The target is a rhodanese domain-containing protein from Bacteroidota, possibly a single domain of it. Its site combines an exposed strand and neighbouring hydrophobic side chains with acidic residues on helices and loops.

Target sequence: MPDIFKNHGIQTHGILSLSPRETCELVKQGAYLIDLRDTDFSDYKAFDVVNVISLPIGVFDEHADKLDPENYYILADSSGLKSRLFAEKLREKGFGHVSSMSGGFVEWERDGMPVRVDVNERLSGSCACQLKPRERGRSEK

Starting nanobody (VHH): EVQLVESGGGLVQAGESLRLSCAASGSISGIIQQGWYRQPPGKQREGVAAITSSGFIYYAESVKGRFAISKANAKNTVYLQMNSLRPEDTAVYYCKVKQILGKYWGQGTQVTVSS

Predicted starting complex, target first:
């Protein structure tokens, strides 16, 4: 398999950092987008691309071993603050093709990348505020 | 592929209780969250309660203190205990399972609360 990360992104603290546009293009080439956001956020406003894996931070360690280490992964969170850390966790587990999307879903949406909104997925009410994970996994409003 | 079977719906009087069950079968590895949604007559579907694979629990504000979600991992079953039911709880209740690669909905079970 050719290295589809070649000639993309910027190395930041030892992890490849990709823009939302680069991420969207690389997913079309077979990369998987790991969505670290709580399910309440990710099901309500989704990355509207194929190959999205839902792996919220609160359950990440429990389910990370279900990922195929041969695949190419791009980790994304809400605002870009934590995705590199979780990419590092996968590298430490022997994953060879791991990167982080800069700016998270906030920049993805701001940059005009595909988004799908499903109003039927609201759990905590109608708030459209930018949300953060809570300690108990509850969505931030 | 995951198959979901809801049960426990019915017609009850205001103030009574019902217990819903949702049994999951098939390719059930990698479940990250299970929950209940409802669609009241003429309204959009709304979230009711959810429980993560790590045990964190969420409730809609309108049901806190009256409804309780729980799960039996050995049976791959999630439950919704609905106490102090009100006419506004009348809806079709749907079970939802979220896996790392997909999500699945049950067919729904009718709950009708008469006053």
């Amino acid at each position: 398999m050719p290295d589809i990360f070649k000639n993309h992104g910027i190395q930041t603290h030892g992890i490849l950092s990709l823009s939302p546009r680069e991420t969207c293009e690389l997913v079309k080439q077979g990369a998987y987008l790991i969505d670290l956001r709580d399910t309440d956020f990710s099901d309500y406003k989704a990355f509207d691309v194929v190959n999205v894996i839902s792996l919220p931070i609160g359950v990440f360690d429990e389910h990370a071993d279900k990922l195929d280490p041969e695949n190419y992964y791009i980790l994304a969170d809400s605002s870009g603050l934590k995705s590199r850390l979780f990419a590092e966790k996968l590298r430490e587990k022997g994953f060879g093709h791991v990167s982080s999307m800069s700016g998270g879903f906030v920049e993805w949406e701001r940059d005009g990348m595909p988004v799908r909104v499903d109003v039927n997925e609201r759990l905590s009410g109608s708030c459209a505020c930018q949300l953060k994970p809570r300690e108990r996994g509850r969505s931030e409003k | 592929e995951v198959q979901l079977v809801e049960s426990g719906g019915g017609l009850v009087q205001a103030g009574e209780s019902l217990r819903l069950s949702c049994a999951a079968s098939g390719s059930i590895s990698g479940i990250i969250q299970q929950g209940w949604y409802r669609q009241p007559p003429g309204k959009q579907r709304e979230g009711v309660a959810a429980i993560t694979s790590s045990g964190f629990i969420y409730y809609a504000e309108s049901v806190k203190g009256r409804f309780a979600i729980s799960k039996a991992n050995a049976k791959n079953t999630v439950y919704l205990q609905m106490n102090s039911l009100r006419p506004e709880d009348t809806a079709v209740y749907y079970c939802k399972v979220k896996q790392i690669l997909g999500k699945y909905w049950g067919q729904g079970t009718q709950v009708t609360v008469s006053s």

All structures and outcomes here are computed, so each verdict reflects a modelled interface rather than an experiment. Numbering is sequential along each chain, and residues are the binder's unless marked as the target's.

## Round 1

What happens with leucine in place of both Ile32 and Phe56, and glutamate in place of Tyr59?

Result: Predicted affinity falls sharply, and the starting design remains the parent sequence. Ile32 in CDR1 originally rests against target Ser54, Pro56, Val59 and His63, and Phe56 against target Arg136. Disturbed packing may be responsible, but the variant cannot be placed reliably.

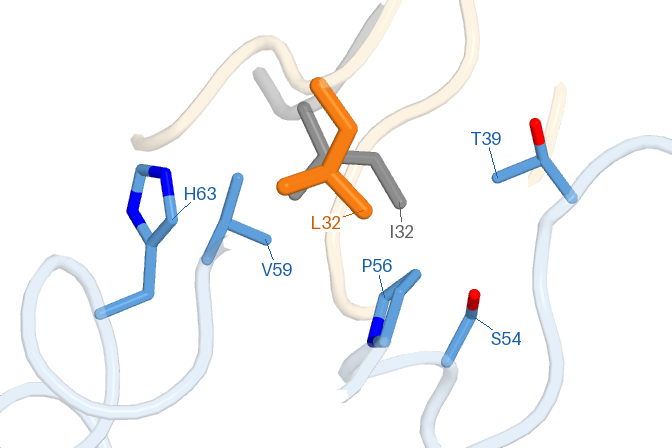
Leucine in place of Ile32 near target Pro56, Val59 and His63, with the old side chain gray, the new orange and target residues blue. These views use one predicted model apiece and draw its polar contacts as dashes; some don't hold up in repeat predictions, and the text doesn't count them.

## Round 2

How does the design fare with aspartate in place of Ser29, alanine in place of Ser54 and leucine in place of Ile100?

Result: It is a better predicted binder and becomes the parent sequence. Leu100 in CDR3 keeps the backbone hydrogen bond to target Ser54 and adds packing against target Ile53, Leu55 and Lys66. Leucine's shape may fit better, although its contribution is not isolated. Positions 29 and 54 stay peripheral.

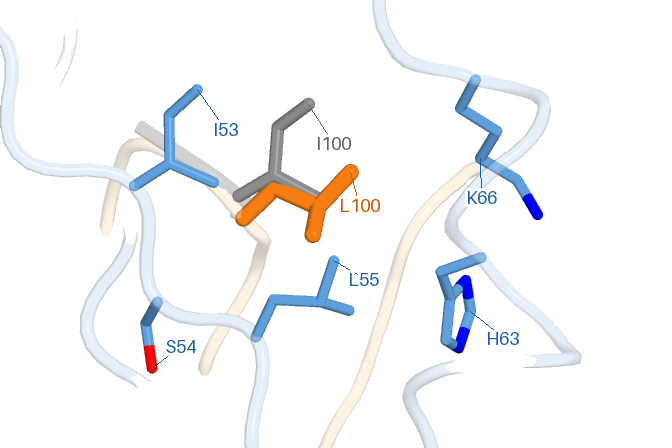
Leucine in place of Ile100, near target Ile53, Leu55 and Lys66.

## Round 3

What follows from lysine in place of Thr52, alanine in place of Ile57 and phenylalanine in place of Tyr59?

Result: These CDR2 substitutions are predicted to diminish binding greatly and are dropped. Thr52 only grazes target Val59, whereas Lys52 forms salt bridges with target Asp38 and Asp40. The other positions scarcely engage. The binder shifts, perhaps costing more than the bridges supply.

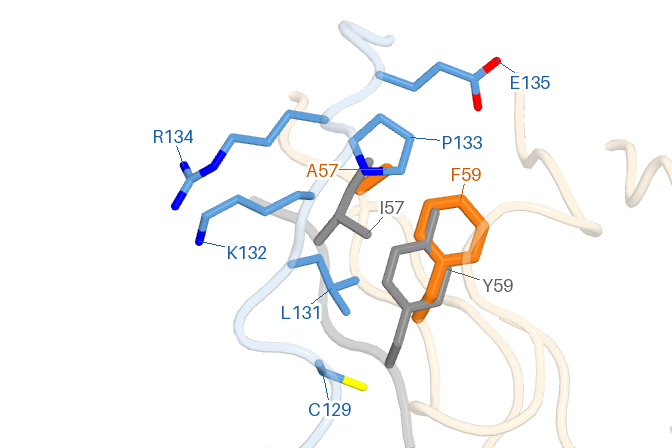
Phenylalanine in place of Tyr59 and alanine in place of Ile57, with target Cys129 and Leu131 through Glu135.

## Round 4

What about alanine in place of Ile32, serine in place of Ala54 and tryptophan in place of Leu100?

Result: The variant badly underperforms in silico and is discarded. No dependable pose emerges. Alanine may leave a gap beside target Pro56 and Val59, while tryptophan may crowd leucine's space.

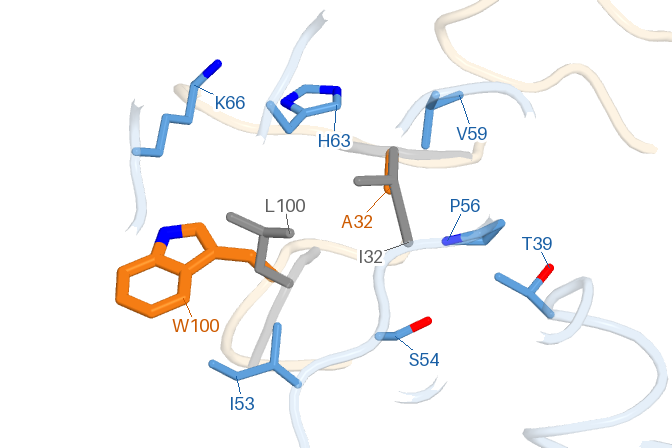
Tryptophan in place of Leu100 and alanine in place of Ile32, overlaid on the parent pose near target Ile53, Pro56 and Val59.

## Round 5

What comes of valine in place of Ile32, serine in place of Gln33, proline in place of Ile57 and lysine in place of Tyr58?

Result: Predicted affinity rises, and all four carry forward. Lys58 turns a marginal contact into salt bridges with target Asp38 and Asp40, a plausible source of the gain. Val32 still meets target Pro56, Val59 and His63, Ser33 preserves the hydrogen bond to target Thr39, and Pro57 has no lasting partner. The pose also shifts, and Asp29 pairs with target Lys66.

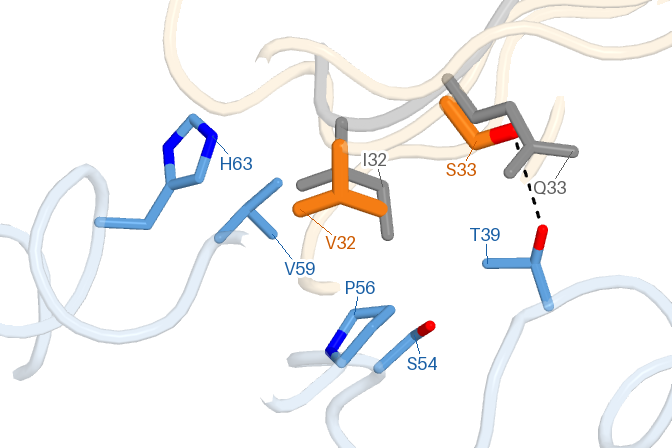
Valine in place of Ile32 and serine in place of Gln33, near target Thr39, Pro56 and Val59.

## Round 6

What is the effect of serine in place of both Gly30 and Lys98, glutamate in place of Gln99 and isoleucine in place of Leu101?

Result: The predicted effect is negative, so the parent sequence stays. Lost charge pairing is a likely cause. Ser98 gives up the salt bridge to target Asp43, Lys103 switches to that aspartate from target Glu121, and Asp29 loses its bridge to target Lys66.

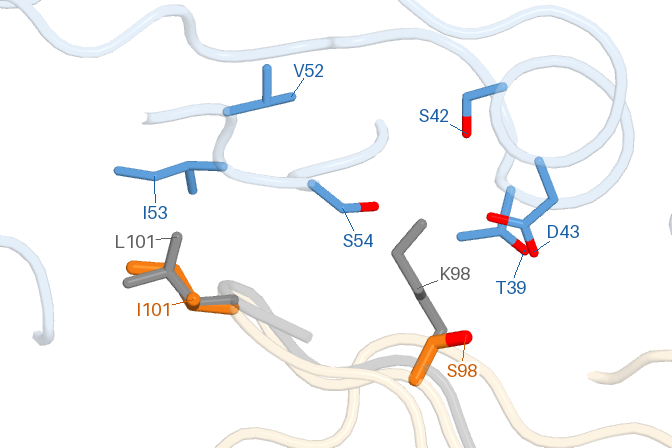
Serine in place of Lys98 and isoleucine in place of Leu101, near target Asp43 and Ile53.

## Round 7

How do aspartate in place of Ser33, tyrosine in place of Ala54, arginine in place of Tyr59 and lysine in place of Leu100 fare?

Result: This much poorer predicted binder is set aside. Its placement is uncertain, but Lys100 would bring charge against hydrophobic target Ile53 and Leu55, and Asp33 would approach the acidic residues flanking target Thr39.

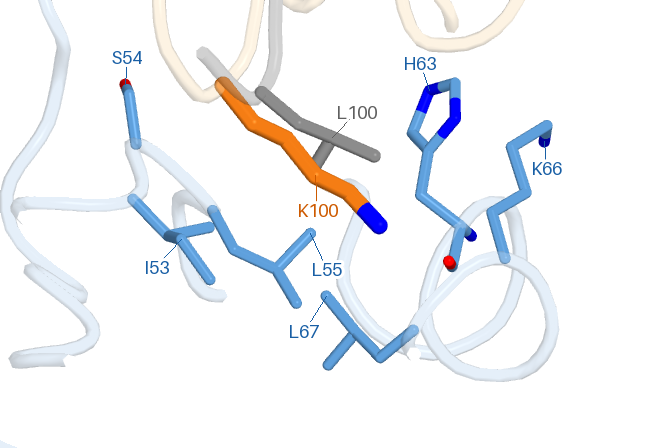
Lysine in place of Leu100, overlaid on the parent pose near target Ile53, Leu55 and Lys66.

## Round 8

What happens with threonine in place of Val32, tyrosine in place of Ser53 and asparagine in place of Lys103?

Result: Predicted affinity falls steeply, and none is kept. Without a trustworthy pose, explanations are tentative. Threonine adds polarity to a hydrophobic contact, tyrosine may disrupt Ser53's hydrogen bonds to target Glu62 and His63, and asparagine cannot form Lys103's salt bridge with target Glu121.

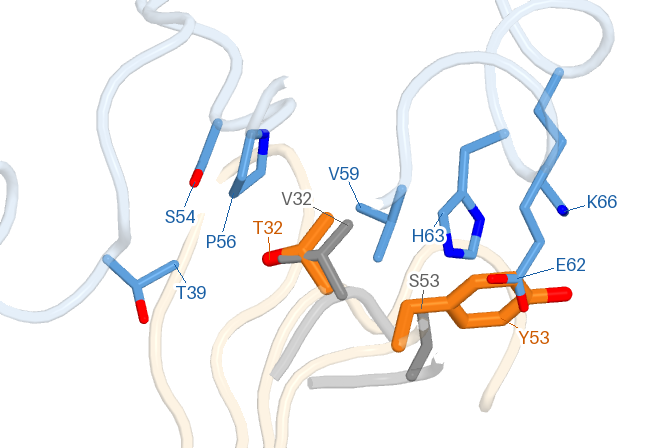
Threonine in place of Val32 and tyrosine in place of Ser53, overlaid on the parent pose near target Val59, Glu62 and His63.

## Round 9

What about lysine in place of Gly30, arginine in place of Lys96 and proline in place of Leu100?

Result: The predicted effect is strongly negative, leaving the parent sequence unchanged. The variant finds no convincing pose. Proline lacks an amide hydrogen and may spoil backbone pairing with target Ser54, while arginine may disturb Lys96's bridges to target Asp43 and Glu121.

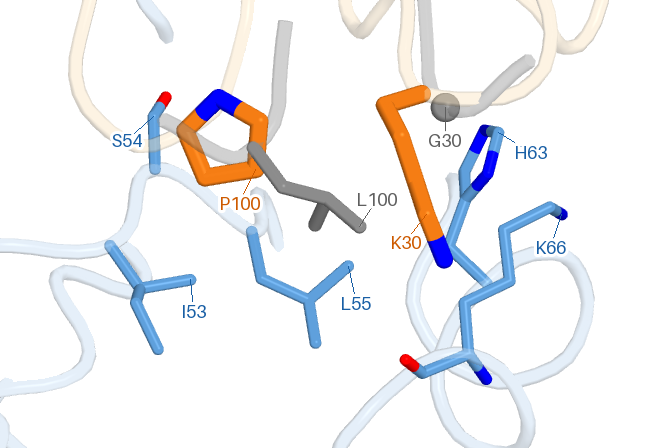
Proline in place of Leu100 and lysine in place of Gly30, overlaid on the parent pose near target Ser54, His63 and Lys66.

## Round 10

What follows from methionine in place of both Gln34 and Leu101, and lysine in place of Phe56?

Result: The set is predicted to boost binding and joins the parent sequence. Leu101 contacts target Ile53, while the longer, flexible Met101 also reaches target Tyr32 and Asn51. That broader packing may explain the gain, though positions 34 and 56, which lack stable contacts, could act indirectly.

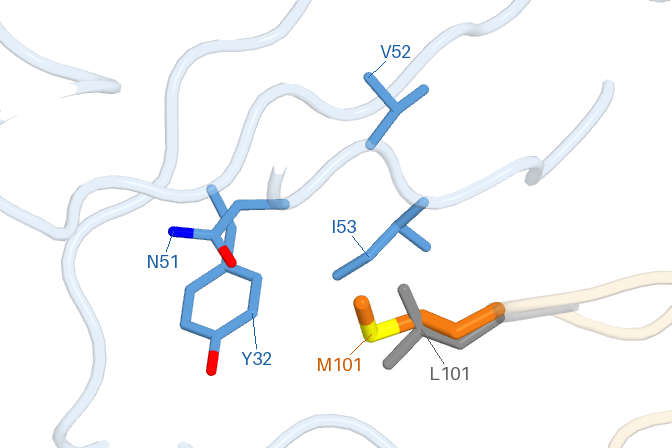
Methionine in place of Leu101, near target Tyr32, Asn51 and Ile53.

## Round 11

What comes of glycine in place of Asp29, valine in place of Ser33 and leucine in place of both Lys58 and Lys103?

Result: The design underperforms heavily in silico and is dropped. These positions surrender salt bridges to target Lys66, Asp38, Asp40 and Glu121, plus the hydrogen bond to target Thr39. New contacts, including Leu58 against target Leu123 and a Lys56 bridge to target Asp38, apparently cannot compensate.

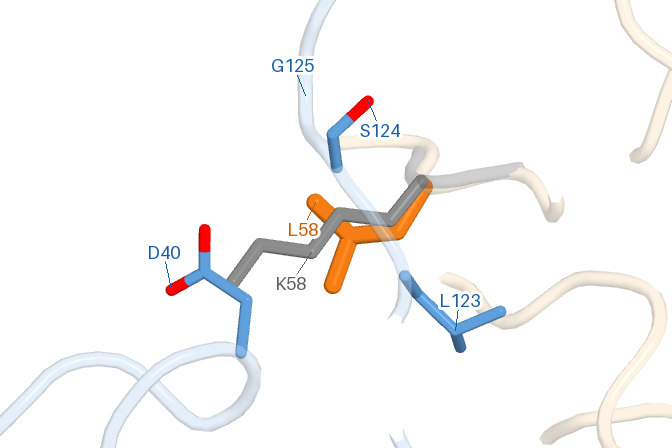
Leucine in place of Lys58 near target Asp40, Leu123 and Ser124, with the parent overlaid on the new pose.

## Round 12

How do glutamate in place of both Lys58 and Leu100, and leucine in place of Lys96, fare?

Result: They are predicted to diminish binding severely and are rejected. No reliable pose appears. Glu58 would probably repel target Asp38 and Asp40, Leu96 cannot form salt bridges, and Glu100 would put charge on a hydrophobic patch.

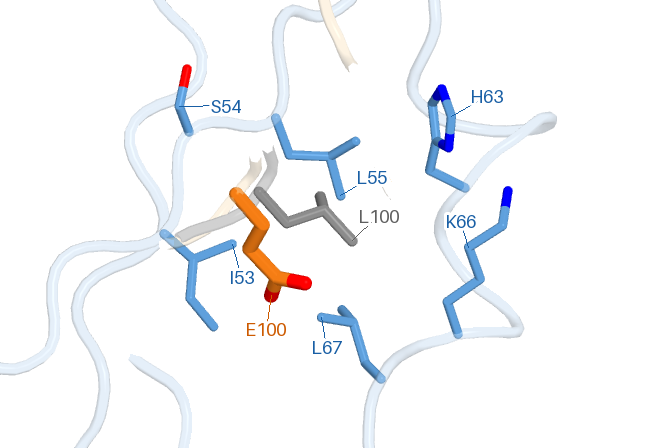
Glutamate in place of Leu100, overlaid on the parent pose near target Ile53 and Leu55.

## Round 13

What is the effect of threonine in place of both Ala54 and Pro57, lysine in place of Gln99 and valine in place of Leu100?

Result: Predicted affinity falls far below that of the parent sequence, which stays. The shorter Val100 keeps its backbone bond but trades target Ile53, Leu55 and Lys66 for His63. The pose shifts and Asp29 loses its salt bridge. These losses seem to outweigh the threonines' new hydrogen bonds to target Asp38 and Ser126.

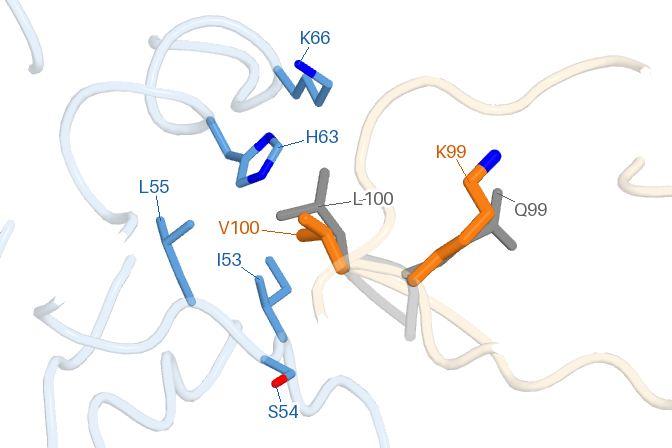
Valine in place of Leu100 and lysine in place of Gln99, near target Ile53, Ser54 and His63.

## Round 14

What happens with methionine in place of Asp29, lysine in place of Gly30 and phenylalanine in place of Leu100?

Result: The variant is a far poorer predicted binder and is not kept. Phe100 retains leucine's partners, and Lys30 gains a bridge to target Glu62. The cost may lie in position 29 losing target Lys66 and Val32 losing its packing against target Val59 and His63.

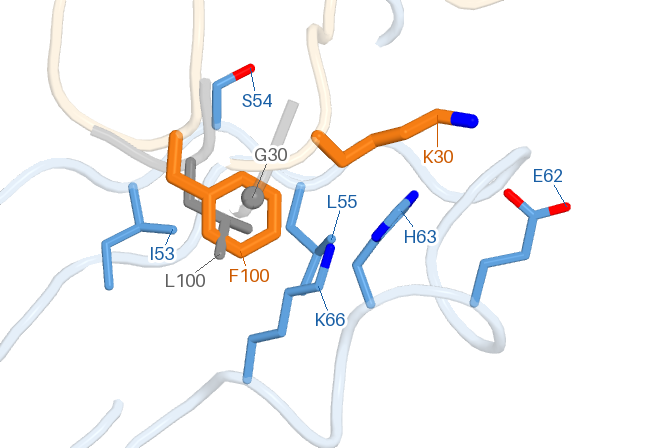
Phenylalanine in place of Leu100 and lysine in place of Gly30, near target Leu55, Glu62 and His63.

## Round 15

What about asparagine in place of both Asp29 and Ser33, and arginine in place of both Gly30 and Lys58?

Result: The predicted effect is large and negative, so the parent sequence stands. Asn33 and Arg58 preserve their predecessors' contacts. Asn29 exchanges the salt bridge with target Lys66 for a backbone hydrogen bond, and Arg30 brings positive charge near that lysine. These changes may contribute but do not clearly explain so large a fall.

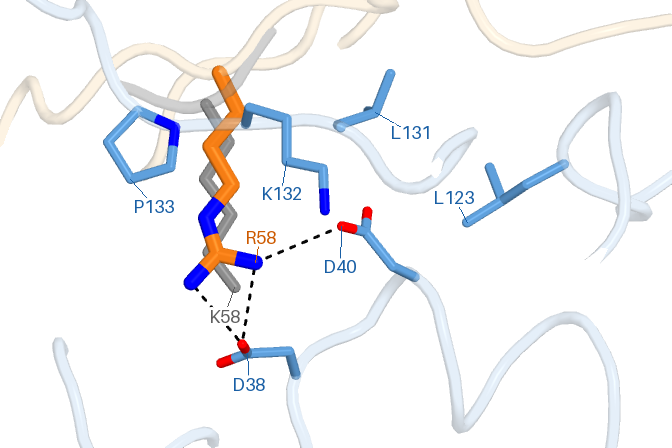
Arginine in place of Lys58, near target Asp38 and Asp40.

## What the predictions favor

The best design comes from round 10, includes the substitutions of rounds 2 and 5, and is a far better predicted binder than the start.

Final sequence: EVQLVESGGGLVQAGESLRLSCAASGSIDGIVSMGWYRQPPGKQREGVAAITSAGKPKYAESVKGRFAISKANAKNTVYLQMNSLRPEDTAVYYCKVKQLMGKYWGQGTQVTVSS

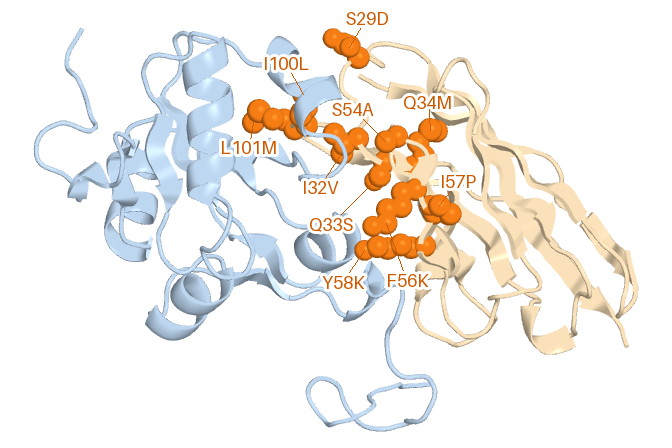
The whole final complex, with the target pale blue, the binder pale orange and side chains that differ from the start as orange spheres.

The predictions favor a hydrophobic center of moderately sized side chains. Leu100 lies against target Ile53 and Leu55 with its backbone paired to target Ser54, Met101 reaches target Tyr32, and Val32 covers target Pro56 and Val59.

Around it they favor complementary charges: Lys58 for target Asp38 and Asp40, lysines 96, 98 and 103 for target Asp43 and Glu121, and Asp29 for target Lys66. Small polar side chains supply hydrogen bonds, Ser33 to target Thr39 and Ser53 to target Glu62 and His63.

They disfavor removing those charges or putting charged, aromatic, proline or shorter residues at position 100. Because every round combines substitutions, each single-position preference remains an inference.